The binder covers a surface of strands and adjoining loops on the bacterial large ribosomal subunit protein uL24, where exposed hydrophobic side chains lie among charged residues and accessible backbone groups. All structures and binding outcomes described here are computed predictions, and none comes from an experiment.

Target sequence: MRIKKGDSVLIIAGDDRGKTGKVLKVFSNKNRAIVEGVNFIKRHTRQTRRAQKGGIIEKEAPVNLSNLLVFCPKCSSPTKVSFKVLEGETGEKPSKVRICRKCGEII

Starting antibody Fv: VH: QVQLVQSGAEVKKPGASVKVSCKASGYTFTGNIIHWVRQAPGQGLEWMGWIYLRLGIQNYAQKVQGRVTMTADTSTSTAYMDLRSLRSDDTAVYYCARNGYRQEMGVWGQGTTVTVSS VL: DIVMTQTPLSLSVTPGQPASISCKSSQSLLYTDGNSYLYWYLQKPGQPPQLLIYEASNRASGVPDRFSGSGSGTDFTLKISRVEAEDVGIYYCMQGIQTPYTFGQGTKVEIK

Predicted starting complex, target first:
């Protein structure tokens, strides 16, 4: 997966271009993610008997993964990723890791 | 050796604009982010934002959003910070800084003093 | 925004004695790679800030080994094993995990 939960990302397109945030959730089957502080939408809340008034709140909505670049922690910059297959120890399955295309480090 | 050399001191009146330049020289390894950080007299450091040179994408601190524009001219290796609608509390030394490998803001310019007074 | 809190705000140290500066963040600086993205800078009188420690514990090039950083997550410490006259200035911690990047208030270190 190019984008994972916990990644720091830069938004490169759309109304949120230039914003950054942490990936809170990834919807791989929909090619979208929730990014903290990005793509707020308004939702109505209902007033409760505990004297809380109803109103409109803002909550993050999914953004398309194609609009995201990962910040490489080693380069401290946005990057594209590639993948490398690592052989496991004896008796383990091979694993796939992300490689920063700028510096070559596993991320 | 990488150096960042900034433009000279400026004195401005409230409501005016200032444009500070930051010229990079020497070898650049990776990452094309230039940060701008300011420091009011006797105060700490305040991050203003950055520009990602490769895509021309900016990220501004909320306090200066709407009044600041960060740009760059890659042909001259020069970054610019344009701050508009100046107020007296914009009086500060303005620094540009660049990332190094693993080193957030590893290289700093010498600073540019901007004084805003009536 | 992540709030960075330094203590103490001022230190007066006899030359050759140790100094210790604490930095606490309002949110974890620990990233999914296992590193904490905490940085220490020194601003000597009349100079721009200079990087001392990156990723909590790594000394930048040219920084003497009397400087050491430690900590993870939210609690970090910069230690100077033997303070020298050239170490005078204001020390800042900074978080580099998310924008807006934020600095501590600074700790002024002076020689007695």
């Amino acid at each position: 997966m190019r984008i994972k939960k916990g990644d720091s990302v830069l938004i490169i397109a759309g109304d949120d271009r230039g914003k950054t945030g942490k990936v809170l959730k990834v919807f791989s089957n929909k090619n979208r993610a929730i990014v903290e502080g990005v793509n707020f939408i308004k939702r109505h809340t209902r007033q409760t008997r505990r004297a809380q008034k109803g109103g409109i709140i803002e909550k993050e909505a999914p953004v398309n993964l194609s609009n995201l670049l990962v910040f490489c922690p080693k380069c401290s910059s946005p990057t594209k990723v590639s993948f490398k297959v690592l052989e496991g120890e004896t008796g383990e399955k091979p694993s796939k890791v992300r490689i920063c295309r700028k510096c070559g480090e596993i991320i | 050796q990488v150096q960042l050399v900034q433009s000279g001191a400026e004195v401005k009146k409230p409501g005016a604009s200032v444009k500070v330049s930051c010229k990079a020289s020497g070898y650049t390894f990776t990452g094309n982010i230039i940060h701008w950080v300011r420091q009011a007299p006797g105060q700490g450091l305040e991050w203003m934002g950055w520009i990602y040179l490769r895509l021309g994408i900016q990220n501004y601190a909320q306090k200066v959003q709407g009044r600041v524009t960060m740009t760059a001219d890659t042909s001259t290796s020069t970054a610019y910070m344009d701050l508009r609608s100046l107020r007296s509390d914009d009086t500060a030394v303005y620094y540009c800084a660049r990332n190094g490998y693993r080193q957030e803001m590893g290289v700093w310019g010498q600073g540019t003093t901007v004084t805003v007074s009536s | 925004d992540i709030v960075m809190t330094q203590t103490p705000l001022s230190l007066s140290v006899t030359p050759g004695q140790p100094a210790s500066i604490s930095c606490k963040s309002s949110q974890s600086l620990l990233y999914t790679d296992g590193n904490s993205y905490l940085y220490w800078y020194l601003q000597k009188p009349g100079q721009p800030p200079q990087l001392l420690i990156y990723e909590a514990s790594n000394r930048a090039s040219g920084v003497p080994d009397r400087f050491s950083g430690s900590g993870s997550g939210t609690d970090f410490t910069l230690k100077i094993s033997r303070v020298e006259a050239e170490d005078v200035g204001i020390y800042y911690c900074m978080q580099g995990i998310q924008t807006p990047y934020t600095f501590g208030q600074g700790t002024k270190v002076e020689i007695k």

Numbering is sequential along each chain. Binder residues carry the prefix VH or VL, and all others belong to the target. In the starting design, CDR-H2 lies over Leu10, Ile12 and Pro78, CDR-H3 meets Lys74, Ser76 and Glu105, and CDR-L1 sits against Gly6 to Ser8 and Pro73. Each mutant is made from, and compared with, the best design so far.

The first mutant combines VH Arg54 to Trp, VH Tyr101 to Trp and VL Tyr31 to Leu, and the model rates it less likely to bind. Originally, VH Tyr101 hydrogen-bonds to Glu105 and VL Tyr31 to the Ser8 backbone, while VH Arg54 has no lasting contact. Loss of the tyrosine hydroxyls may matter, but the mutant cannot be placed reliably and no single replacement can be blamed.

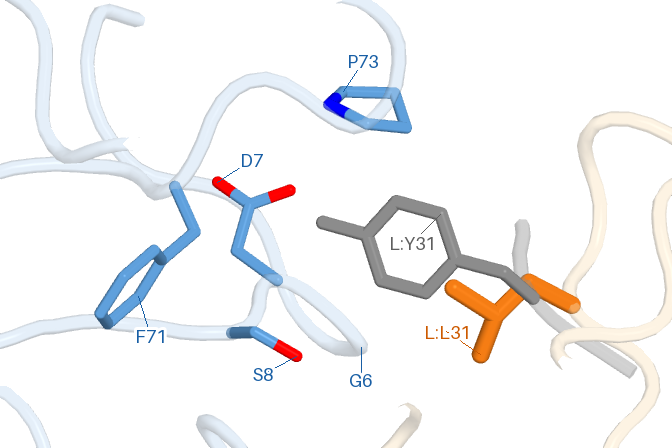
VL Tyr31 to Leu laid onto the earlier pose, with the old side chain gray, the new one orange and target residues, including Asp7, Ser8 and Pro73, blue. Only one of the repeated predictions is pictured each time, with dashes for its possible hydrogen bonds; the text counts only contacts that most of the models share.

VH Arg54 to Tyr, VH Asn99 to Asp and VL Tyr31 to Lys together also lower the predicted chance of binding. Charges replace neutral side chains that bonded to the target backbone, VH Asn99 at Ser76 and VL Tyr31 at Ser8. Either change could disturb the fit, though the new contacts are uncertain.

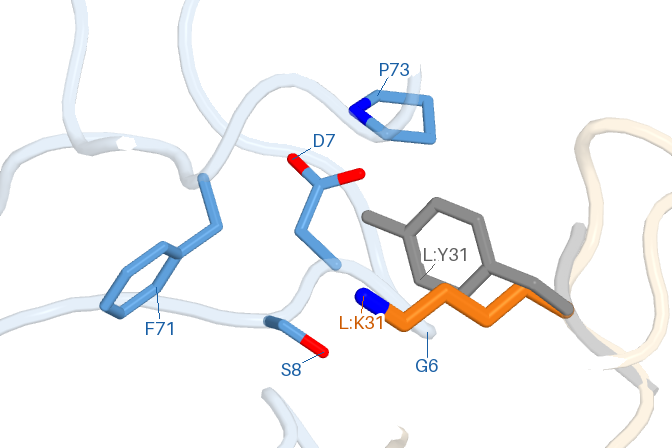
VL Tyr31 to Lys laid onto the earlier pose, near target Asp7, Ser8 and Pro73.

With VL Thr99 to Asp in CDR-L3, binding is less likely according to the model. The threonine hydrogen-bonds to Thr20, whereas aspartate adds a charge and cannot normally donate a hydrogen bond. That may explain the result, although no dependable structure emerges for the mutant.

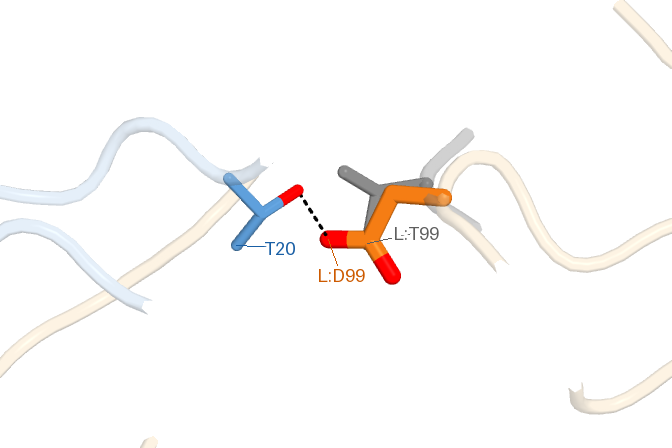
VL Thr99 to Asp beside target Thr20.

VL Asp33 to Ser in CDR-L1 is predicted to make binding less likely. The aspartate rests against Pro73, and a shorter, neutral serine may lose that contact or alter the loop. The mutant's placement is too uncertain to tell.

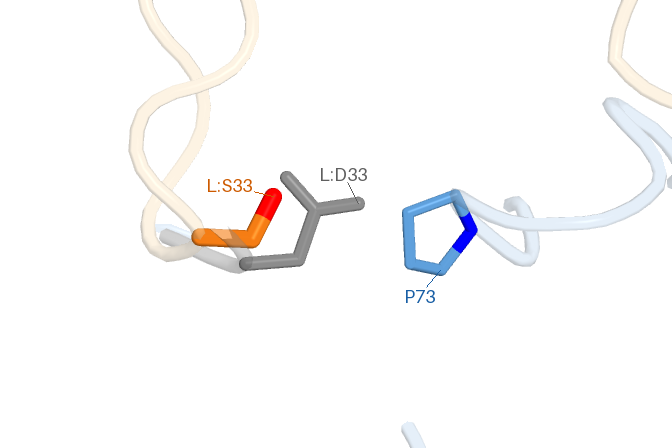
VL Asp33 to Ser beside target Pro73.

VH Leu55 to His in CDR-H2 gives a mutant that the model considers less likely to bind, so the starting design stays. The leucine lies against Ile12 while its backbone bonds to Arg17. A polar imidazole probably suits this hydrophobic neighbour less well, though its position is unresolved.

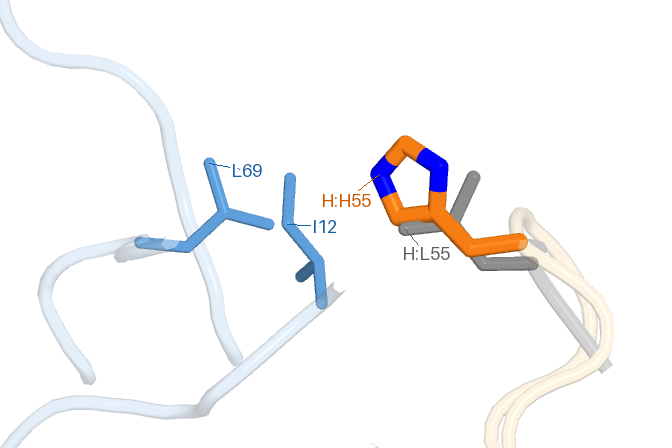
VH Leu55 to His with target Ile12 and Leu69.

VH Gln58 to Pro in CDR-H2 makes binding more likely in the model and is carried forward. Both residues only graze Gly18, and the contact changes occur elsewhere. VH Tyr52 gains Leu10 and Leu69, and VH Asn99 settles against Ser76, while VH Ile57 leaves Leu10 and VL Tyr31 and VL Tyr37 leave Pro73. Proline restricts the backbone, so it may act indirectly by seating the loop differently on the hydrophobic patch.

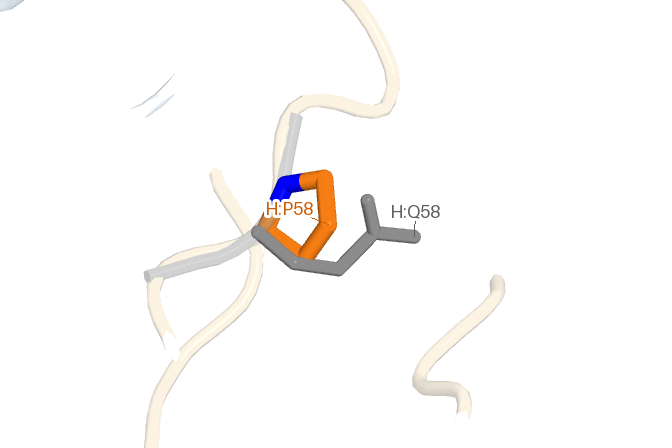
VH Gln58 to Pro, with no target residue near enough to draw.

VH Tyr101 to Ile in CDR-H3 leaves the design far less likely to bind, by the model. Tyrosine lies along Lys74 and hydrogen-bonds to Glu105, but isoleucine scarcely reaches the lysine and has no polar tip. New contacts from VH Ile33 to Phe71 and VH Glu104 to Ser76 apparently do not compensate.

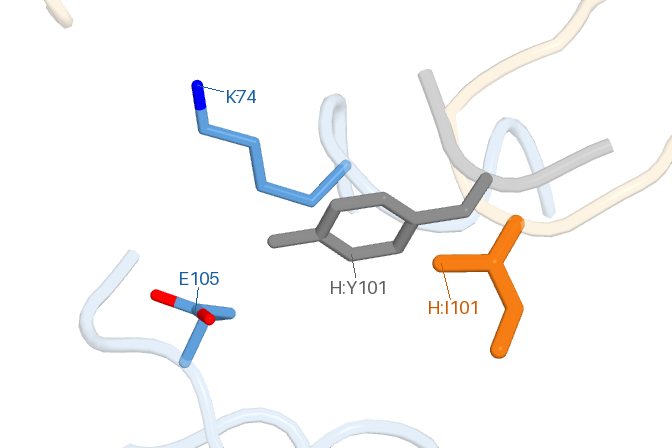
VH Tyr101 to Ile with target Lys74 and Glu105.

For VH Asn99 to Gly in the same loop, the computed likelihood of binding falls. Asparagine touches Ser76 and bonds to its backbone, whereas glycine keeps no consistent contact and may loosen the loop. VH Tyr52 also loses Leu69, although VH Ile33 again gains Phe71 and VH Glu104 bonds to Ser76.

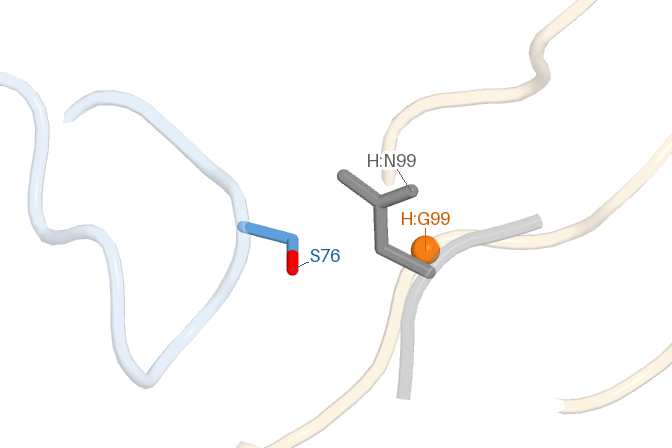
VH Asn99 to Gly beside target Ser76.

VH Gly56 to Leu in CDR-H2 is rated more likely to bind and joins VH Pro58 in the best design so far. Old and new residues alike only brush Arg17, and VL Tyr37 regains its contact with Pro73. These contacts do not clearly explain the improvement.

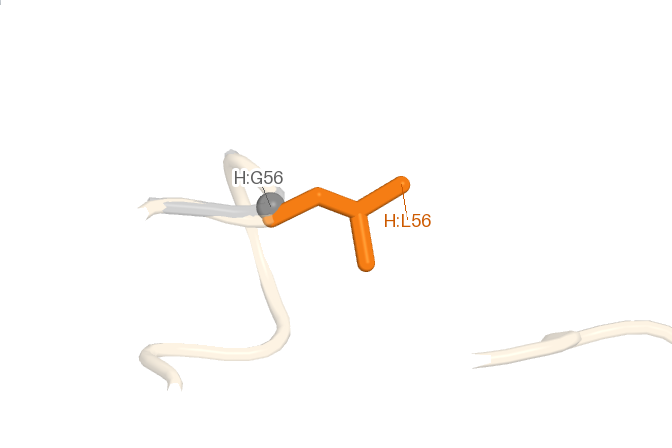
VH Gly56 to Leu, with no target residue near enough to draw.

A mutant carrying VH Gly31 to Asp, VH Tyr101 to Phe and VH Glu104 to Asp is less likely to bind in the prediction. VH Asp31 keeps the backbone bond to Lys102, and VH Asp104 turns a marginal contact with Ser76 into a hydrogen bond. VH Phe101 stays against Lys74 and touches Cys103, but cannot bond to Glu105. The missing hydroxyl is a plausible cause, though it is not tested alone.

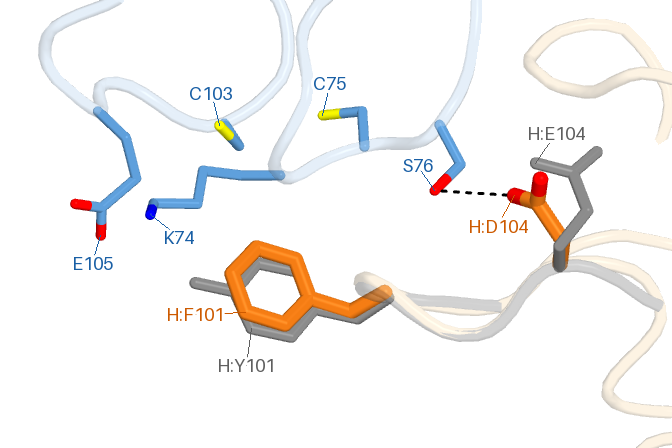
VH Tyr101 to Phe and VH Glu104 to Asp near target Lys74, Ser76, Cys103 and Glu105.

VH Tyr101 to Ser makes predicted binding far less likely. Serine keeps a hydroxyl, yet loses the Glu105 bond and almost all contact with Lys74. The tyrosine ring thus seems to serve both as a surface for the lysine's aliphatic stem and as a spacer that brings the hydroxyl to the glutamate.

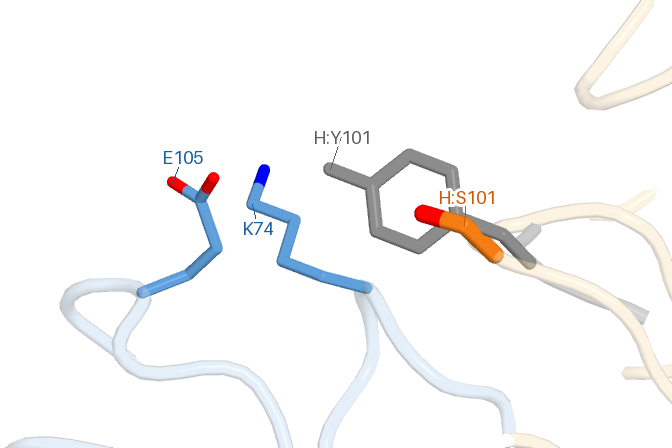
VH Tyr101 to Ser with target Lys74 and Glu105.

In CDR-L1, VL Thr32 to Tyr, VL Asn35 to Lys and VL Tyr37 to Lys together raise the modelled likelihood of binding, and all are carried forward. Where threonine touched Gly6, VL Tyr32 spreads over Asp7, Pro73 and Ile107 and hydrogen-bonds to Arg98. VL Lys37 exchanges the former ring's contact with Pro73 for a bond to its backbone, while VL Lys35 gives up a faint contact with Lys74.

Elsewhere, VL Tyr31 gains a bond to the Phe71 backbone, VL Asp33 meets Pro73, VH Tyr101 closes against Glu105, and the positive charges of VH Arg102 and target Lys74 are no longer close. Broader packing and added hydrogen bonds probably help, but the credit belongs to the replacements as a group.

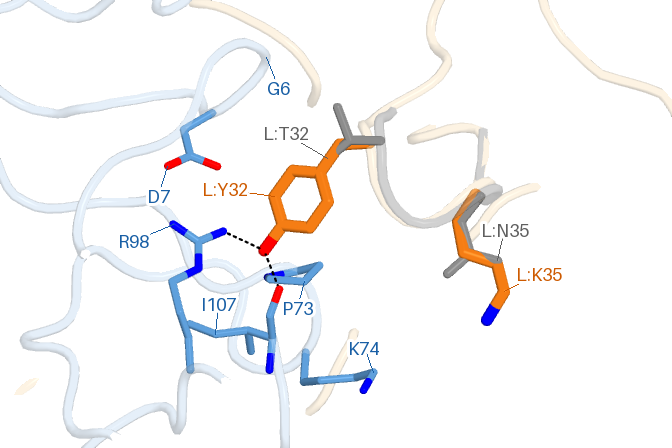
VL Thr32 to Tyr and VL Asn35 to Lys near target Asp7, Pro73, Lys74, Arg98 and Ile107.

After VH Tyr52 to Ile in CDR-H2, the model finds binding far less likely. The tyrosine spans Leu10, Leu69 and Pro78 and bonds to the Pro78 backbone, while the mutant has no trustworthy placement. Hydrophobicity alone appears insufficient without the ring's reach and its hydroxyl.

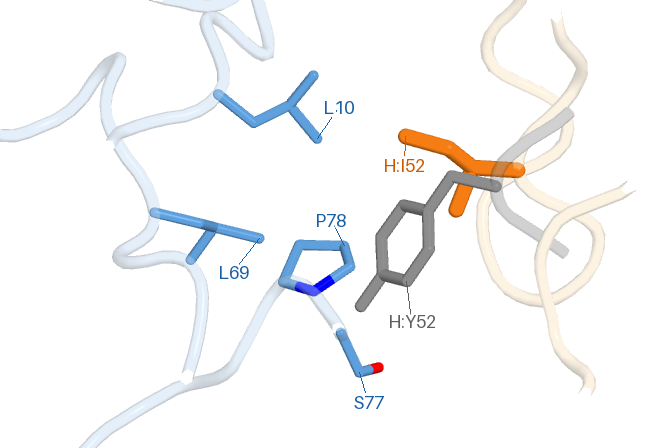
VH Tyr52 to Ile with target Leu10, Leu69, Ser77 and Pro78.

VH Arg54 to Tyr on its own leaves the predicted likelihood of binding about the same and is not kept. Neither side chain holds a contact with the target. This suggests that the earlier mutant containing it suffered from its other replacements.

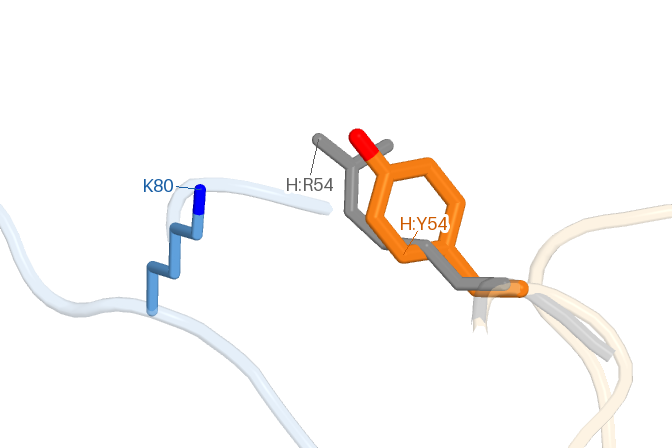
VH Arg54 to Tyr near target Lys80.

Combining VH Asn99 to Asp, VH Arg102 to Glu and VL Tyr31 to Lys yields a mutant computed to be far less likely to bind. Each original residue bonds to the target backbone: VH Asn99 at Ser76, VH Arg102 through its own backbone at Lys74, and VL Tyr31 at Ser8 and Phe71. Disrupting this network is a possible cause, but the new arrangement is undetermined and the effects cannot be separated.

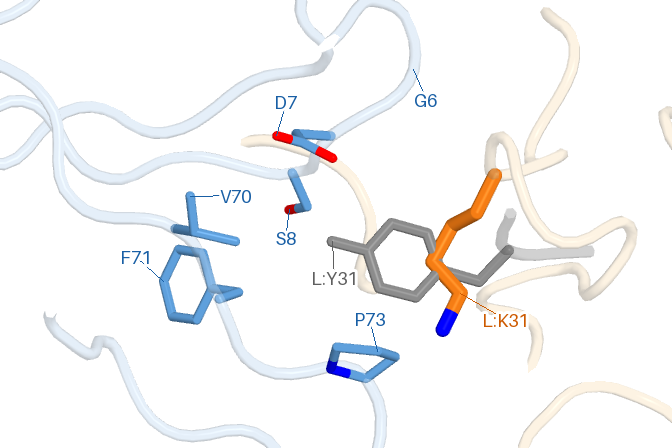
VL Tyr31 to Lys near target Asp7, Ser8, Phe71 and Pro73.

VH Leu56 to Gly, VH Arg102 to Lys and VL Tyr32 to Ile jointly make binding far less likely, by the model. VH Lys102 preserves the arginine's contacts with Lys74. VL Ile32 touches only Gly6, giving up Asp7, Pro73, Arg98 and Ile107. VL Tyr31 also loses its Phe71 bond, and VH Tyr101 its packing against Glu105. The lost ring may contribute, as may the return to VH Gly56, which undoes an earlier gain.

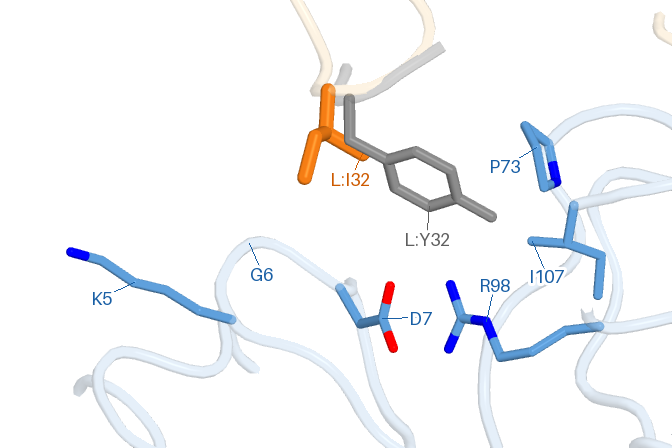
VL Tyr32 to Ile near target Gly6, Asp7, Pro73, Arg98 and Ile107.

With VH Gly31 to Leu in CDR-H1, modelled binding is about as likely as before, and the glycine stays. This position bonds through its backbone, which may explain the tolerance. The Lys102 bond persists and the Ser77 bond goes, while VH Asn32 gains contacts with Cys75 and Ser77 and VH Tyr52 loses Leu69.

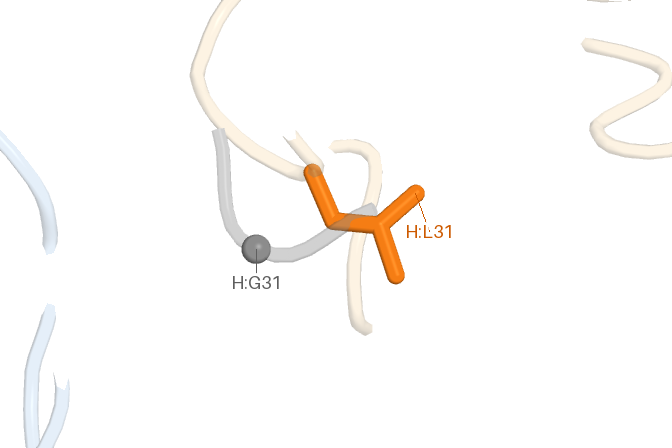
VH Gly31 to Leu, with no target residue near enough to draw.

The mutant with VH Glu104 to Lys, VH Gly106 to Ala and VL Lys37 to Arg is predicted to be far less likely to bind. Both VH positions have little or no target contact before or after. VL Arg37 loses the bond to the Pro73 backbone, VL Tyr31 loses Asp7 and its Phe71 bond, and VL Tyr32 trades Asp7 for Gly6. The bulkier arginine may displace CDR-L1, although indirect effects of the VH replacements cannot be excluded.

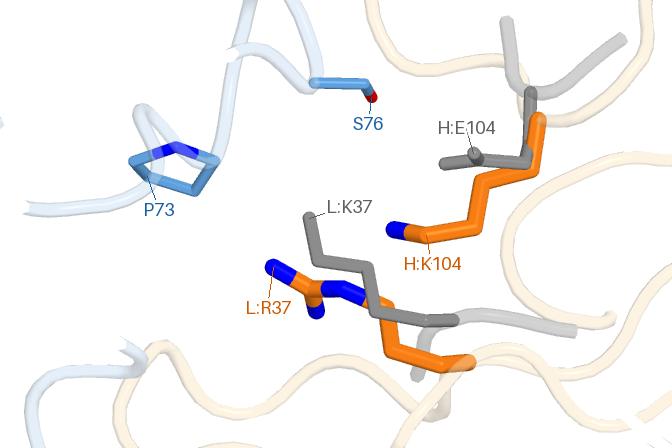
VL Lys37 to Arg and VH Glu104 to Lys with target Pro73 and Ser76.

The best design overall carries VH Gly56 to Leu, VH Gln58 to Pro, VL Thr32 to Tyr, VL Asn35 to Lys and VL Tyr37 to Lys. The model rates it far more likely to bind than the start and is confident of its interface.

Final sequence: VH: QVQLVQSGAEVKKPGASVKVSCKASGYTFTGNIIHWVRQAPGQGLEWMGWIYLRLLIPNYAQKVQGRVTMTADTSTSTAYMDLRSLRSDDTAVYYCARNGYRQEMGVWGQGTTVTVSS VL: DIVMTQTPLSLSVTPGQPASISCKSSQSLLYYDGKSKLYWYLQKPGQPPQLLIYEASNRASGVPDRFSGSGSGTDFTLKISRVEAEDVGIYYCMQGIQTPYTFGQGTKVEIK

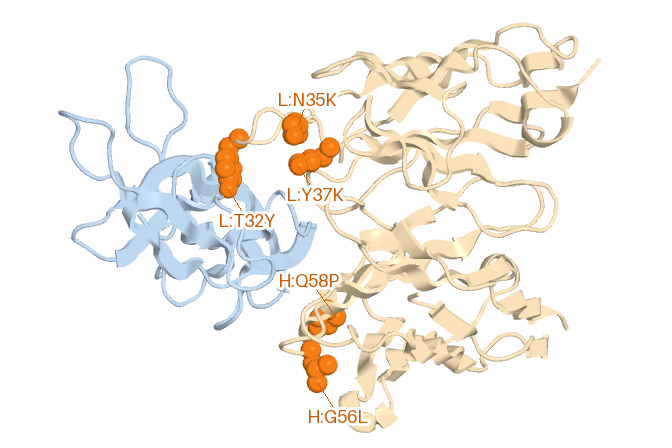
The whole final complex, with the target pale blue, the binder pale orange and side chains that differ from the start as orange spheres.

For this surface of uL24, the predictions favor tyrosines that pack and hydrogen-bond at once. The clearest cases are VH Tyr52 over Leu10, Leu69 and Pro78, and VH Tyr101 against Lys74 and Glu105. VL Tyr31 and VL Tyr32 appear to play the same role around Asp7 and Pro73, with VL Lys37 bonding to the nearby backbone, although the evidence for these comes from combined replacements.

Around the tyrosines, the predictions favor hydrophobic VH Leu55 against Ile12, neutral hydrogen-bonding VH Asn99 at Ser76 and VL Thr99 at Thr20, and VL Asp33 beside Pro73. VH Trp50 and VH Ile57 complete the hydrophobic cover but are not varied. VH Leu56 and VH Pro58 are preferred despite minimal contact, perhaps for loop shape, while VH Arg54 tolerates tyrosine and VH Gly31 tolerates leucine. The changes to avoid, by the model, are replacing the central tyrosines with non-aromatic side chains, putting a polar group against Ile12, and removing or charging the small polar side chains that bond to Ser76 and Thr20.